The target is a type I site-specific deoxyribonuclease from Paracoccaceae, possibly a single domain of it.

Target sequence: MAWTSESDLETWMLARLDGLGYACGHGADISPEMRDPERRNFHDAILRKVFAASVRRLNPDLPDGAVNEVMAQVSDEVFAGDLISENRRLHGLMVRGVPVTYHLRGEERHDRARLIDWSDEANTWQAFNQVDMVGRSARIPDLVVYLNGLPLVVVELKGVEGADIEAAFNQIETYKGDIPNLFRTTVFSVISDGLNARYGTLSAGLDRFMRWRTIDGETIVPETKGLALETLTKGY

Starting nanobody, numbered sequentially rather than by an antibody scheme: QVQLQESGGGLVQAGGSLRLSCAASGNPVSSNANGWYRQAPGKEREFVAAIFRLGTTLYADSVKGRFTISRDNAKNTVYLQMNSLKPEDTAVYYCASIEYGYWGQGTQVTVSS

Predicted starting complex, target first:
Amino acid sequence: MAWTSESDLETWMLARLDGLGYACGHGADISPEMRDPERRNFHDAILRKVFAASVRRLNPDLPDGAVNEVMAQVSDEVFAGDLISENRRLHGLMVRGVPVTYHLRGEERHDRARLIDWSDEANTWQAFNQVDMVGRSARIPDLVVYLNGLPLVVVELKGVEGADIEAAFNQIETYKGDIPNLFRTTVFSVISDGLNARYGTLSAGLDRFMRWRTIDGETIVPETKGLALETLTKGY
Amino acid sequence: QVQLQESGGGLVQAGGSLRLSCAASGNPVSSNANGWYRQAPGKEREFVAAIFRLGTTLYADSVKGRFTISRDNAKNTVYLQMNSLKPEDTAVYYCASIEYGYWGQGTQVTVSS
Repeated sequence: MAWTSESDLETWMLARLDGLGYACGHGADISPEMRDPERRNFHDAILRKVFAASVRRLNPDLPDGAVNEVMAQVSDEVFAGDLISENRRLHGLMVRGVPVTYHLRGEERHDRARLIDWSDEANTWQAFNQVDMVGRSARIPDLVVYLNGLPLVVVELKGVEGADIEAAFNQIETYKGDIPNLFRTTVFSVISDGLNARYGTLSAGLDRFMRWRTIDGETIVPETKGLALETLTKGY
Repeated sequence: QVQLQESGGGLVQAGGSLRLSCAASGNPVSSNANGWYRQAPGKEREFVAAIFRLGTTLYADSVKGRFTISRDNAKNTVYLQMNSLKPEDTAVYYCASIEYGYWGQGTQVTVSS
């Protein structure tokens, strides 16, 4: 039985990501309205408990003060500057690590805290639908993929009935203006109107969105981790 | 390869409860996302609920708080507990292996006013 609506496509994509090992759920599960929430408020795009846990896991010698400094360096808001520049800054930290200084056994250490396990053995991959964000306006992205609590991929879907890839692209552009905090760490956006999908980096126009090649429609989702990590290292 | 068989449908009065079962064969229900969809006469099929591999759940807004999806891995069975039923819940309910698009034959649920 074929998908007949945008919500069916959204649910299918979550189910596919789940089958590939992502921890999947609904945006309400990470809402600021939860008790002890991942997101401090609706402007906050980062899953702060997951991110802190990931920093500790990847950097087991760091004391809590150093972990808190890593959290602070990543939490800077985009609105004080230009989104493209902030994205570059954060991608640099994600690729090279966050500089920290701390003491261990009486010795001063100068290190770069890892945010990503490039072997992809210790990373936490998550996907949530309907992530409620507030910035200049309130918006609800269809699906967001997180790496170690950091938004990495934003997905905009249109149902197979009346599908319009241009409308999906325009919605991504609207999100960049209205909820730029979601895009501070984002590596690329995906637009899809069913089995046709394209992806593009933060500054890409629609004519620069690359087609995701697939023989059977299943390649787009399995390649997301590899594509995201490769794109991040190329800065593109 | 995956076979799905729904059971537990029937006629129930508004405000009542019903539990649907989906017996699966082939793959374990814990190895992929399973869900429930429904189709009322003259309407498009709509999503109802899903349970993901790690046990997290997803619900349509129209059923949130009233319906609960669960599973029993030992019996390889997915359940939909439907409470506080309304006439608008009347539909054929389908179990699905969501990512692969496999469906059962459906079970009728009729909620009388």

All structures and binding effects described here are computed predictions, not experimental measurements.

## Round 1: F52→D + L54→F

Both swaps fall in the binder's CDR2, where F52 rests against target L14, D18 and C24, and L54 against target A23. The binder bearing F52→D + L54→F is predicted to engage the target far less tightly than the starting design, which remains the current lead. No reliable bound arrangement emerges. Aspartate removes a broad hydrophobic surface and would put a negative charge near target D18, a plausible cause, although the two swaps cannot be separated.

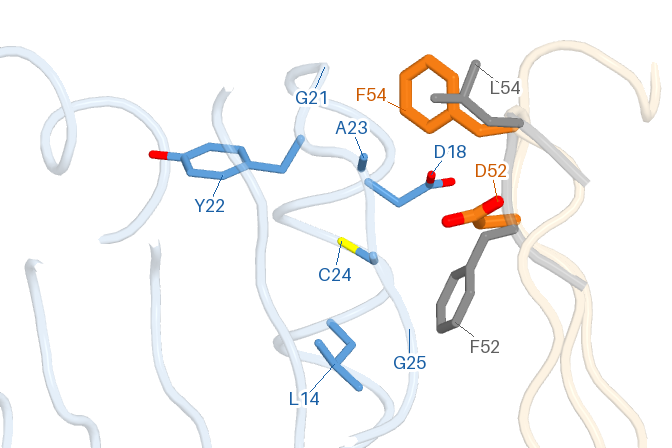
F52→D + L54→F laid onto the earlier design's pose near target L14, D18, A23 and C24, with old side chains gray, new ones orange and target residues blue. Throughout, dashed lines are the polar contacts of just the one model drawn; a bond that most other predictions lack is treated as absent in the text.

## Round 2: L58→V

This swap shortens a CDR2 leucine that lies against target H26. L58→V is likely a setback, and the leucine stays. Valine touches target G25 as well as H26, while the binder's framework R45 loses its salt bridge to target D8. These mixed changes do not settle the cause.

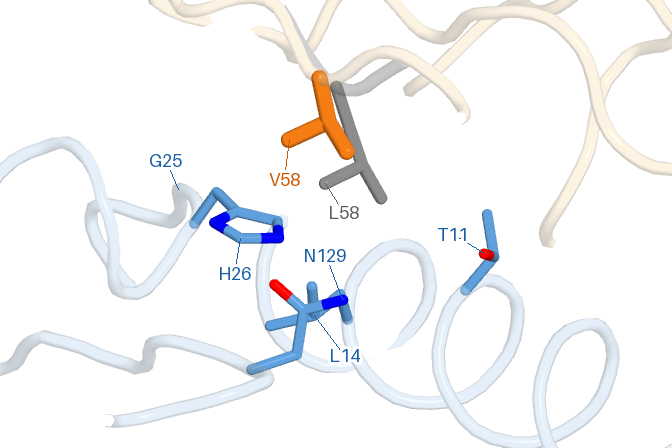
L58→V beside target T11, L14, G25 and H26.

## Round 3: I98→L + E99→M

In CDR3, I98 contacts T11 and A15 on a target helix. Its neighbour E99 lies against target A15 and R16, forms a salt bridge with the latter, and hydrogen-bonds through its backbone to target W12. Given both swaps, predicted binding drops sharply, and neither is kept. L98 only grazes target T11, W12 and A15, while M99 meets R16 and G19 without either polar bond. A poorer fit and the missing charge may both contribute.

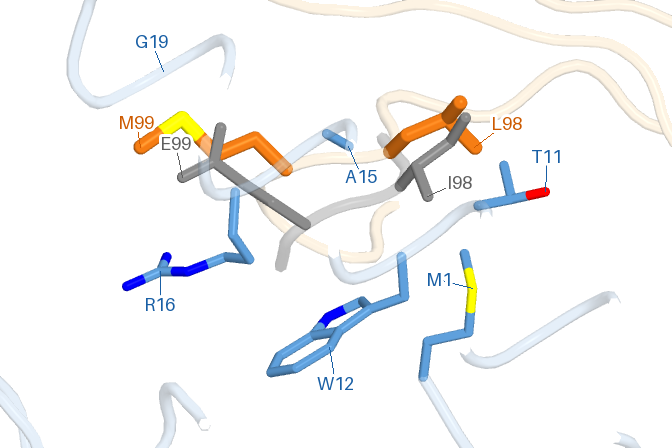
I98→L + E99→M beside target T11, W12, A15, R16 and G19.

## Round 4: L58→I + G101→R

Binder L58 sits against target H26, whereas G101 in CDR3 scarcely reaches target M1. The binder bearing L58→I + G101→R is expected to engage the target more tightly than the starting design, and becomes the current lead. I58 contacts target G25 and H26, and R101 lies against target W12. Arginine's long chain and flat, positive tip suit an aromatic ring, which may explain the gain, though neither swap is isolated. The bridge from binder R45 to target D8 disappears again, so it seems dispensable.

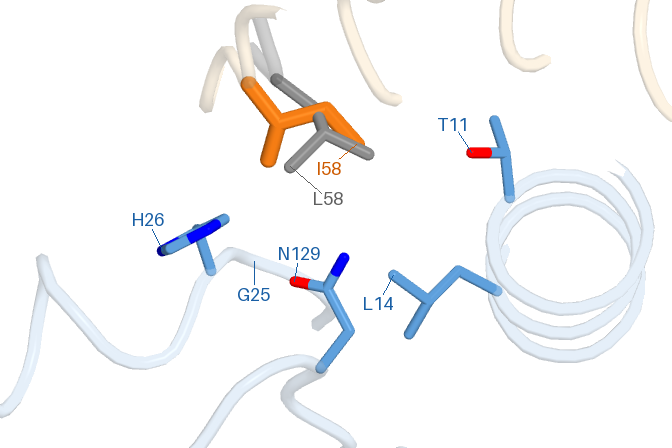
L58→I beside target T11, L14, G25 and H26.

## Round 5: F52→I + E99→R

These swaps replace the CDR2 ring covering target L14, D18 and C24 and the CDR3 glutamate paired with target R16. F52→I + E99→R is likely a major setback and is discarded. The variant cannot be placed on the target with confidence. Losing the ring and setting a positive charge beside target R16 could each be damaging.

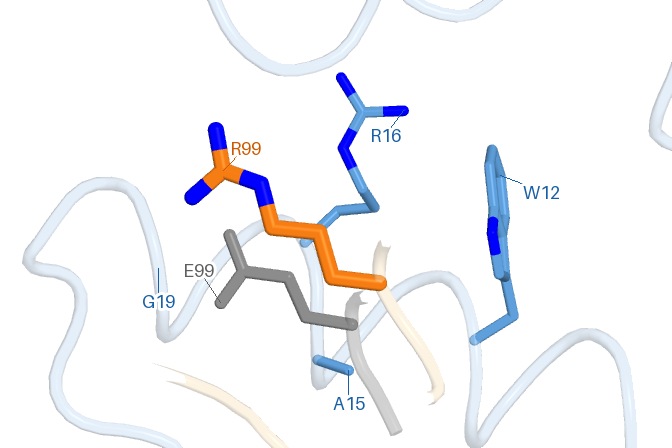
E99→R with target W12, A15, R16 and G19.

## Round 6: R101→E

This swap reverses the charge of the CDR3 residue resting on target W12. Modelled binding drops, so arginine is retained. E101 instead lies against target W3, hydrogen-bonding to it and to the backbone of target M1, and binder Y37 and W103 also meet W3. These additions apparently fail to compensate for losing arginine at W12, so extra hydrogen bonds need not mean a better design.

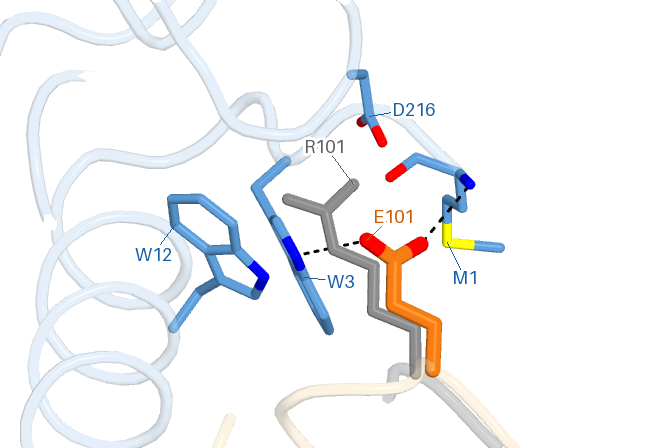
R101→E with target M1, W3, W12 and D216.

## Round 7: I58→L + I98→G

Binder I58, touching target G25 and H26, reverts to leucine, while I98 gives up the side chain that meets target T11 and A15. This binder is predicted to engage the target far less tightly than the current lead, which stands. L58 retains only target H26, and G98 makes no lasting contact. Target W12 loses its hydrogen bond to the binder's E99 backbone and its contact with R101, although binder A33, Y37 and Y100 gain contacts with target D18, T11 and W12, respectively. Glycine may deprive CDR3 of an anchor, but the reversion could share the blame.

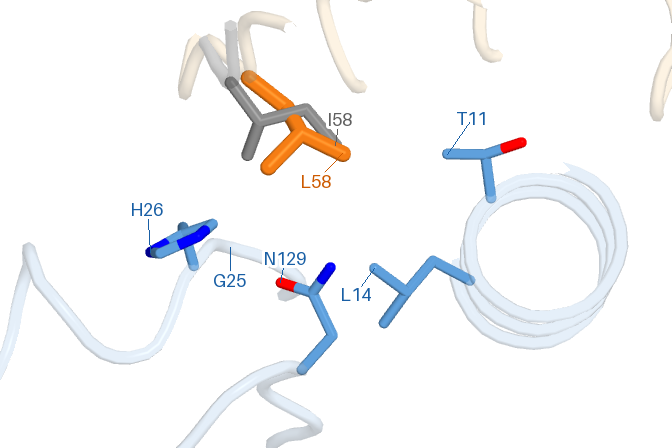
I58→L beside target T11, L14, G25 and H26.

## Round 8: F52→I

Here isoleucine replaces the CDR2 phenylalanine over target L14, D18 and C24, with binder E99 left intact. F52→I is likely a severe setback and is not retained. Again no dependable pose is found, showing that this swap suffices for a loss like that in round 5. Hydrophobicity alone seems inadequate, perhaps because a smaller, branched side chain cannot span the target's helix and strand as a flat ring does.

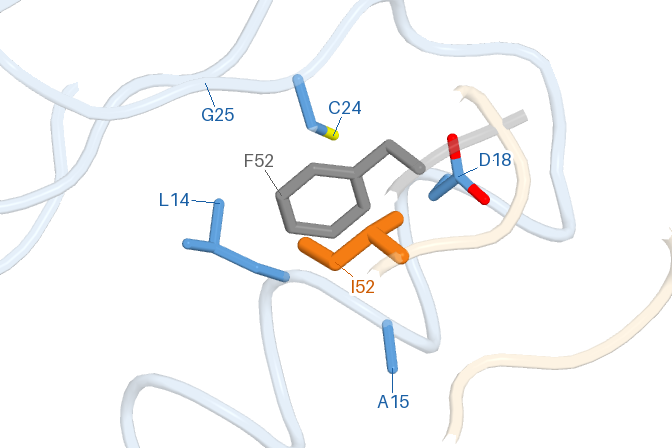
F52→I with target L14, A15, D18, C24 and G25.

## Round 9: I98→T

Threonine keeps the branching of the CDR3 isoleucine that contacts target T11 and A15, but is smaller and polar. Given I98→T, computed binding falls steeply, and the current lead is unchanged. T98 has no persistent partner, binder E99 loses its backbone bond to target W12 and its contact with A15, and binder R101 leaves W12. The resemblance to round 7 suggests that isoleucine's nonpolar bulk seats the surrounding loop on the helix.

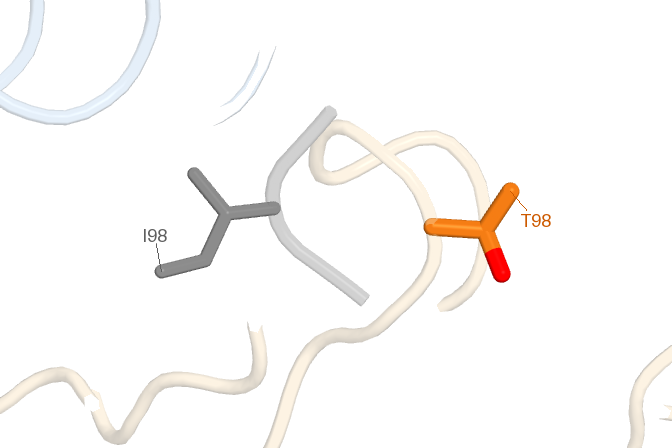
I98→T, with the old binder laid onto the new pose and no target residue near enough to draw.

## Round 10: F52→P

Proline now replaces the CDR2 ring that meets target L14, D18 and C24. The binder bearing F52→P is expected to hold the target far less tightly than the current lead does, and is set aside. Its bound position is too uncertain to assign contacts. Proline presumably covers too little surface and may also distort the CDR2 backbone.

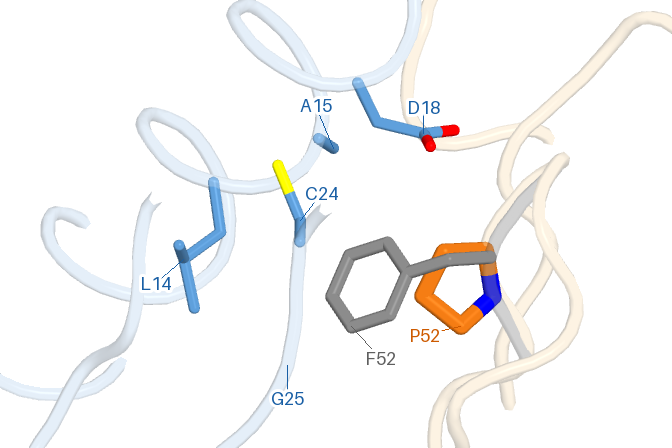
F52→P laid onto the earlier design's pose, with target L14, D18 and C24.

## Round 11: N32→K + R101→T

N32 in CDR1 only brushes target D18, while binder R101 rests on target W12. N32→K + R101→T is likely a step backward, and neither is carried forward. K32 makes glancing contact with target D18 and G19, and T101 settles against target W3. As in round 6, trading W12 for W3 accompanies a loss, although lysine may contribute here.

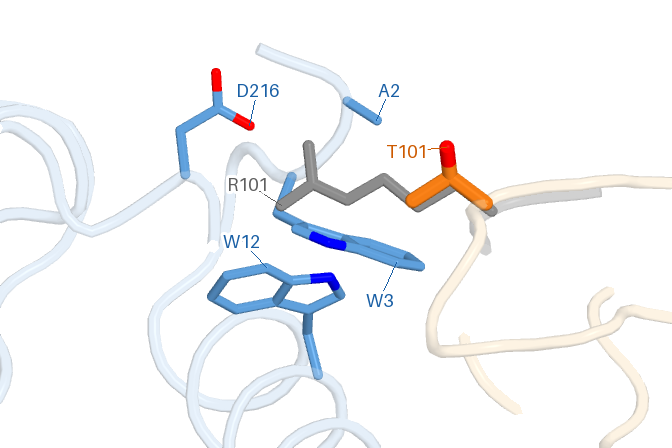
R101→T with target A2, W3, W12 and D216.

## Round 12: F52→L + Y59→T

Within CDR2, F52 covers target L14, D18 and C24, whereas Y59 has no stable target contact. With both swapped, predicted binding drops greatly, leaving the current lead in place. No convincing complex is obtained. The missing ring is the simplest explanation, consistent with every replacement of F52, but a structural role for Y59 cannot be excluded.

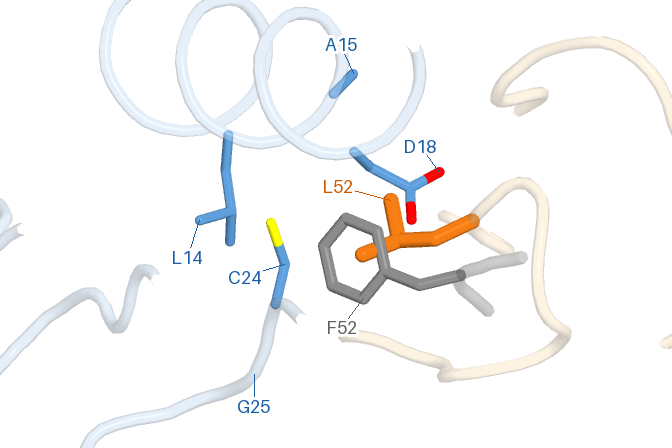
F52→L with target L14, A15, D18, C24 and G25.

## Round 13: T56→S

T56 in CDR2 hydrogen-bonds to the backbone of target C24, and serine keeps its hydroxyl while shedding a methyl group. The binder bearing T56→S is predicted to engage the target more tightly than the current lead, and replaces it. The hydrogen bond persists, and binder F52 now also reaches target G25. Removing the methyl may let CDR2 settle closer to the target strand.

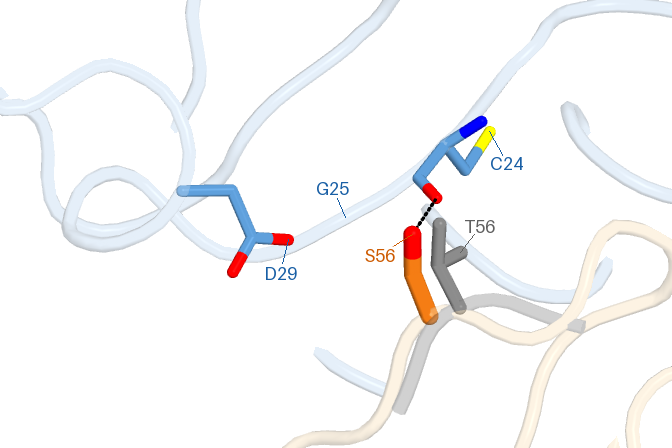
T56→S beside target C24, G25 and D29.

## Round 14: N32→R + Y100→F

N32 in CDR1 makes only marginal contact with target D18, and Y100 in CDR3 has no consistent partner on the target. N32→R + Y100→F is likely an improvement, and both are kept. R32 lies against target G19 and hydrogen-bonds to its backbone, while F100 remains unengaged. Arginine's reach plausibly suits the exposed backbone at the helix end, though an indirect effect of F100 is also possible.

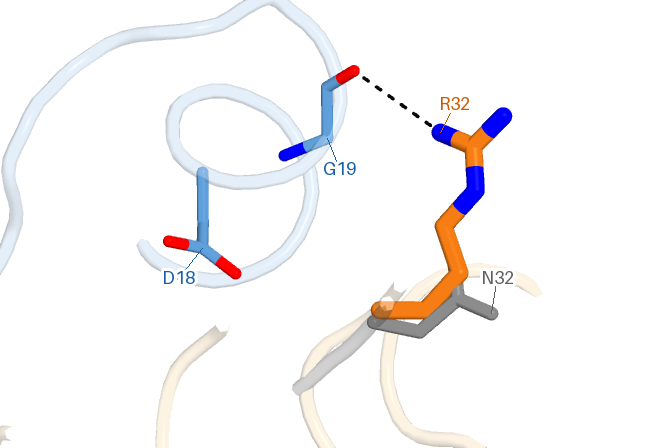
N32→R beside target D18 and G19.

## The resulting design and the target's preferences

The best design overall is that of round 14, carrying N32→R + T56→S + L58→I + Y100→F + G101→R. It is predicted to bind far better than the starting nanobody, through a confidently modelled interface.

Final sequence: QVQLQESGGGLVQAGGSLRLSCAASGNPVSSRANGWYRQAPGKEREFVAAIFRLGSTIYADSVKGRFTISRDNAKNTVYLQMNSLKPEDTAVYYCASIEFRYWGQGTQVTVSS

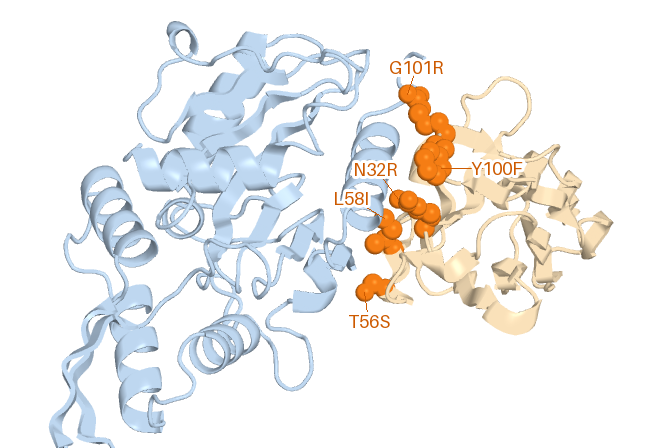
The whole final complex, with the target pale blue, the binder pale orange and side chains that differ from the start as orange spheres.

The predictions favor two hydrophobic anchors on the binder: phenylalanine at 52, spanning target L14, D18, C24 and G25, and isoleucine at 98, against target T11 and A15. Around them they favor a small hydroxyl side chain at 56 for the target's C24 backbone, and arginine at 101 for target W12. Support for arginine at 32 by target G19, isoleucine at 58 by target H26 and glutamate at 99 by target R16 comes from paired swaps and is less certain. Binder R53, never varied, adds a salt bridge to target D18 and hydrogen bonds to the nearby backbone.

The same predictions argue against removing the ring at 52, making 98 smaller or polar, shortening 58 to valine, or placing glutamate at 101. More tentatively, they discourage threonine at 101 and giving up the negative charge at 99.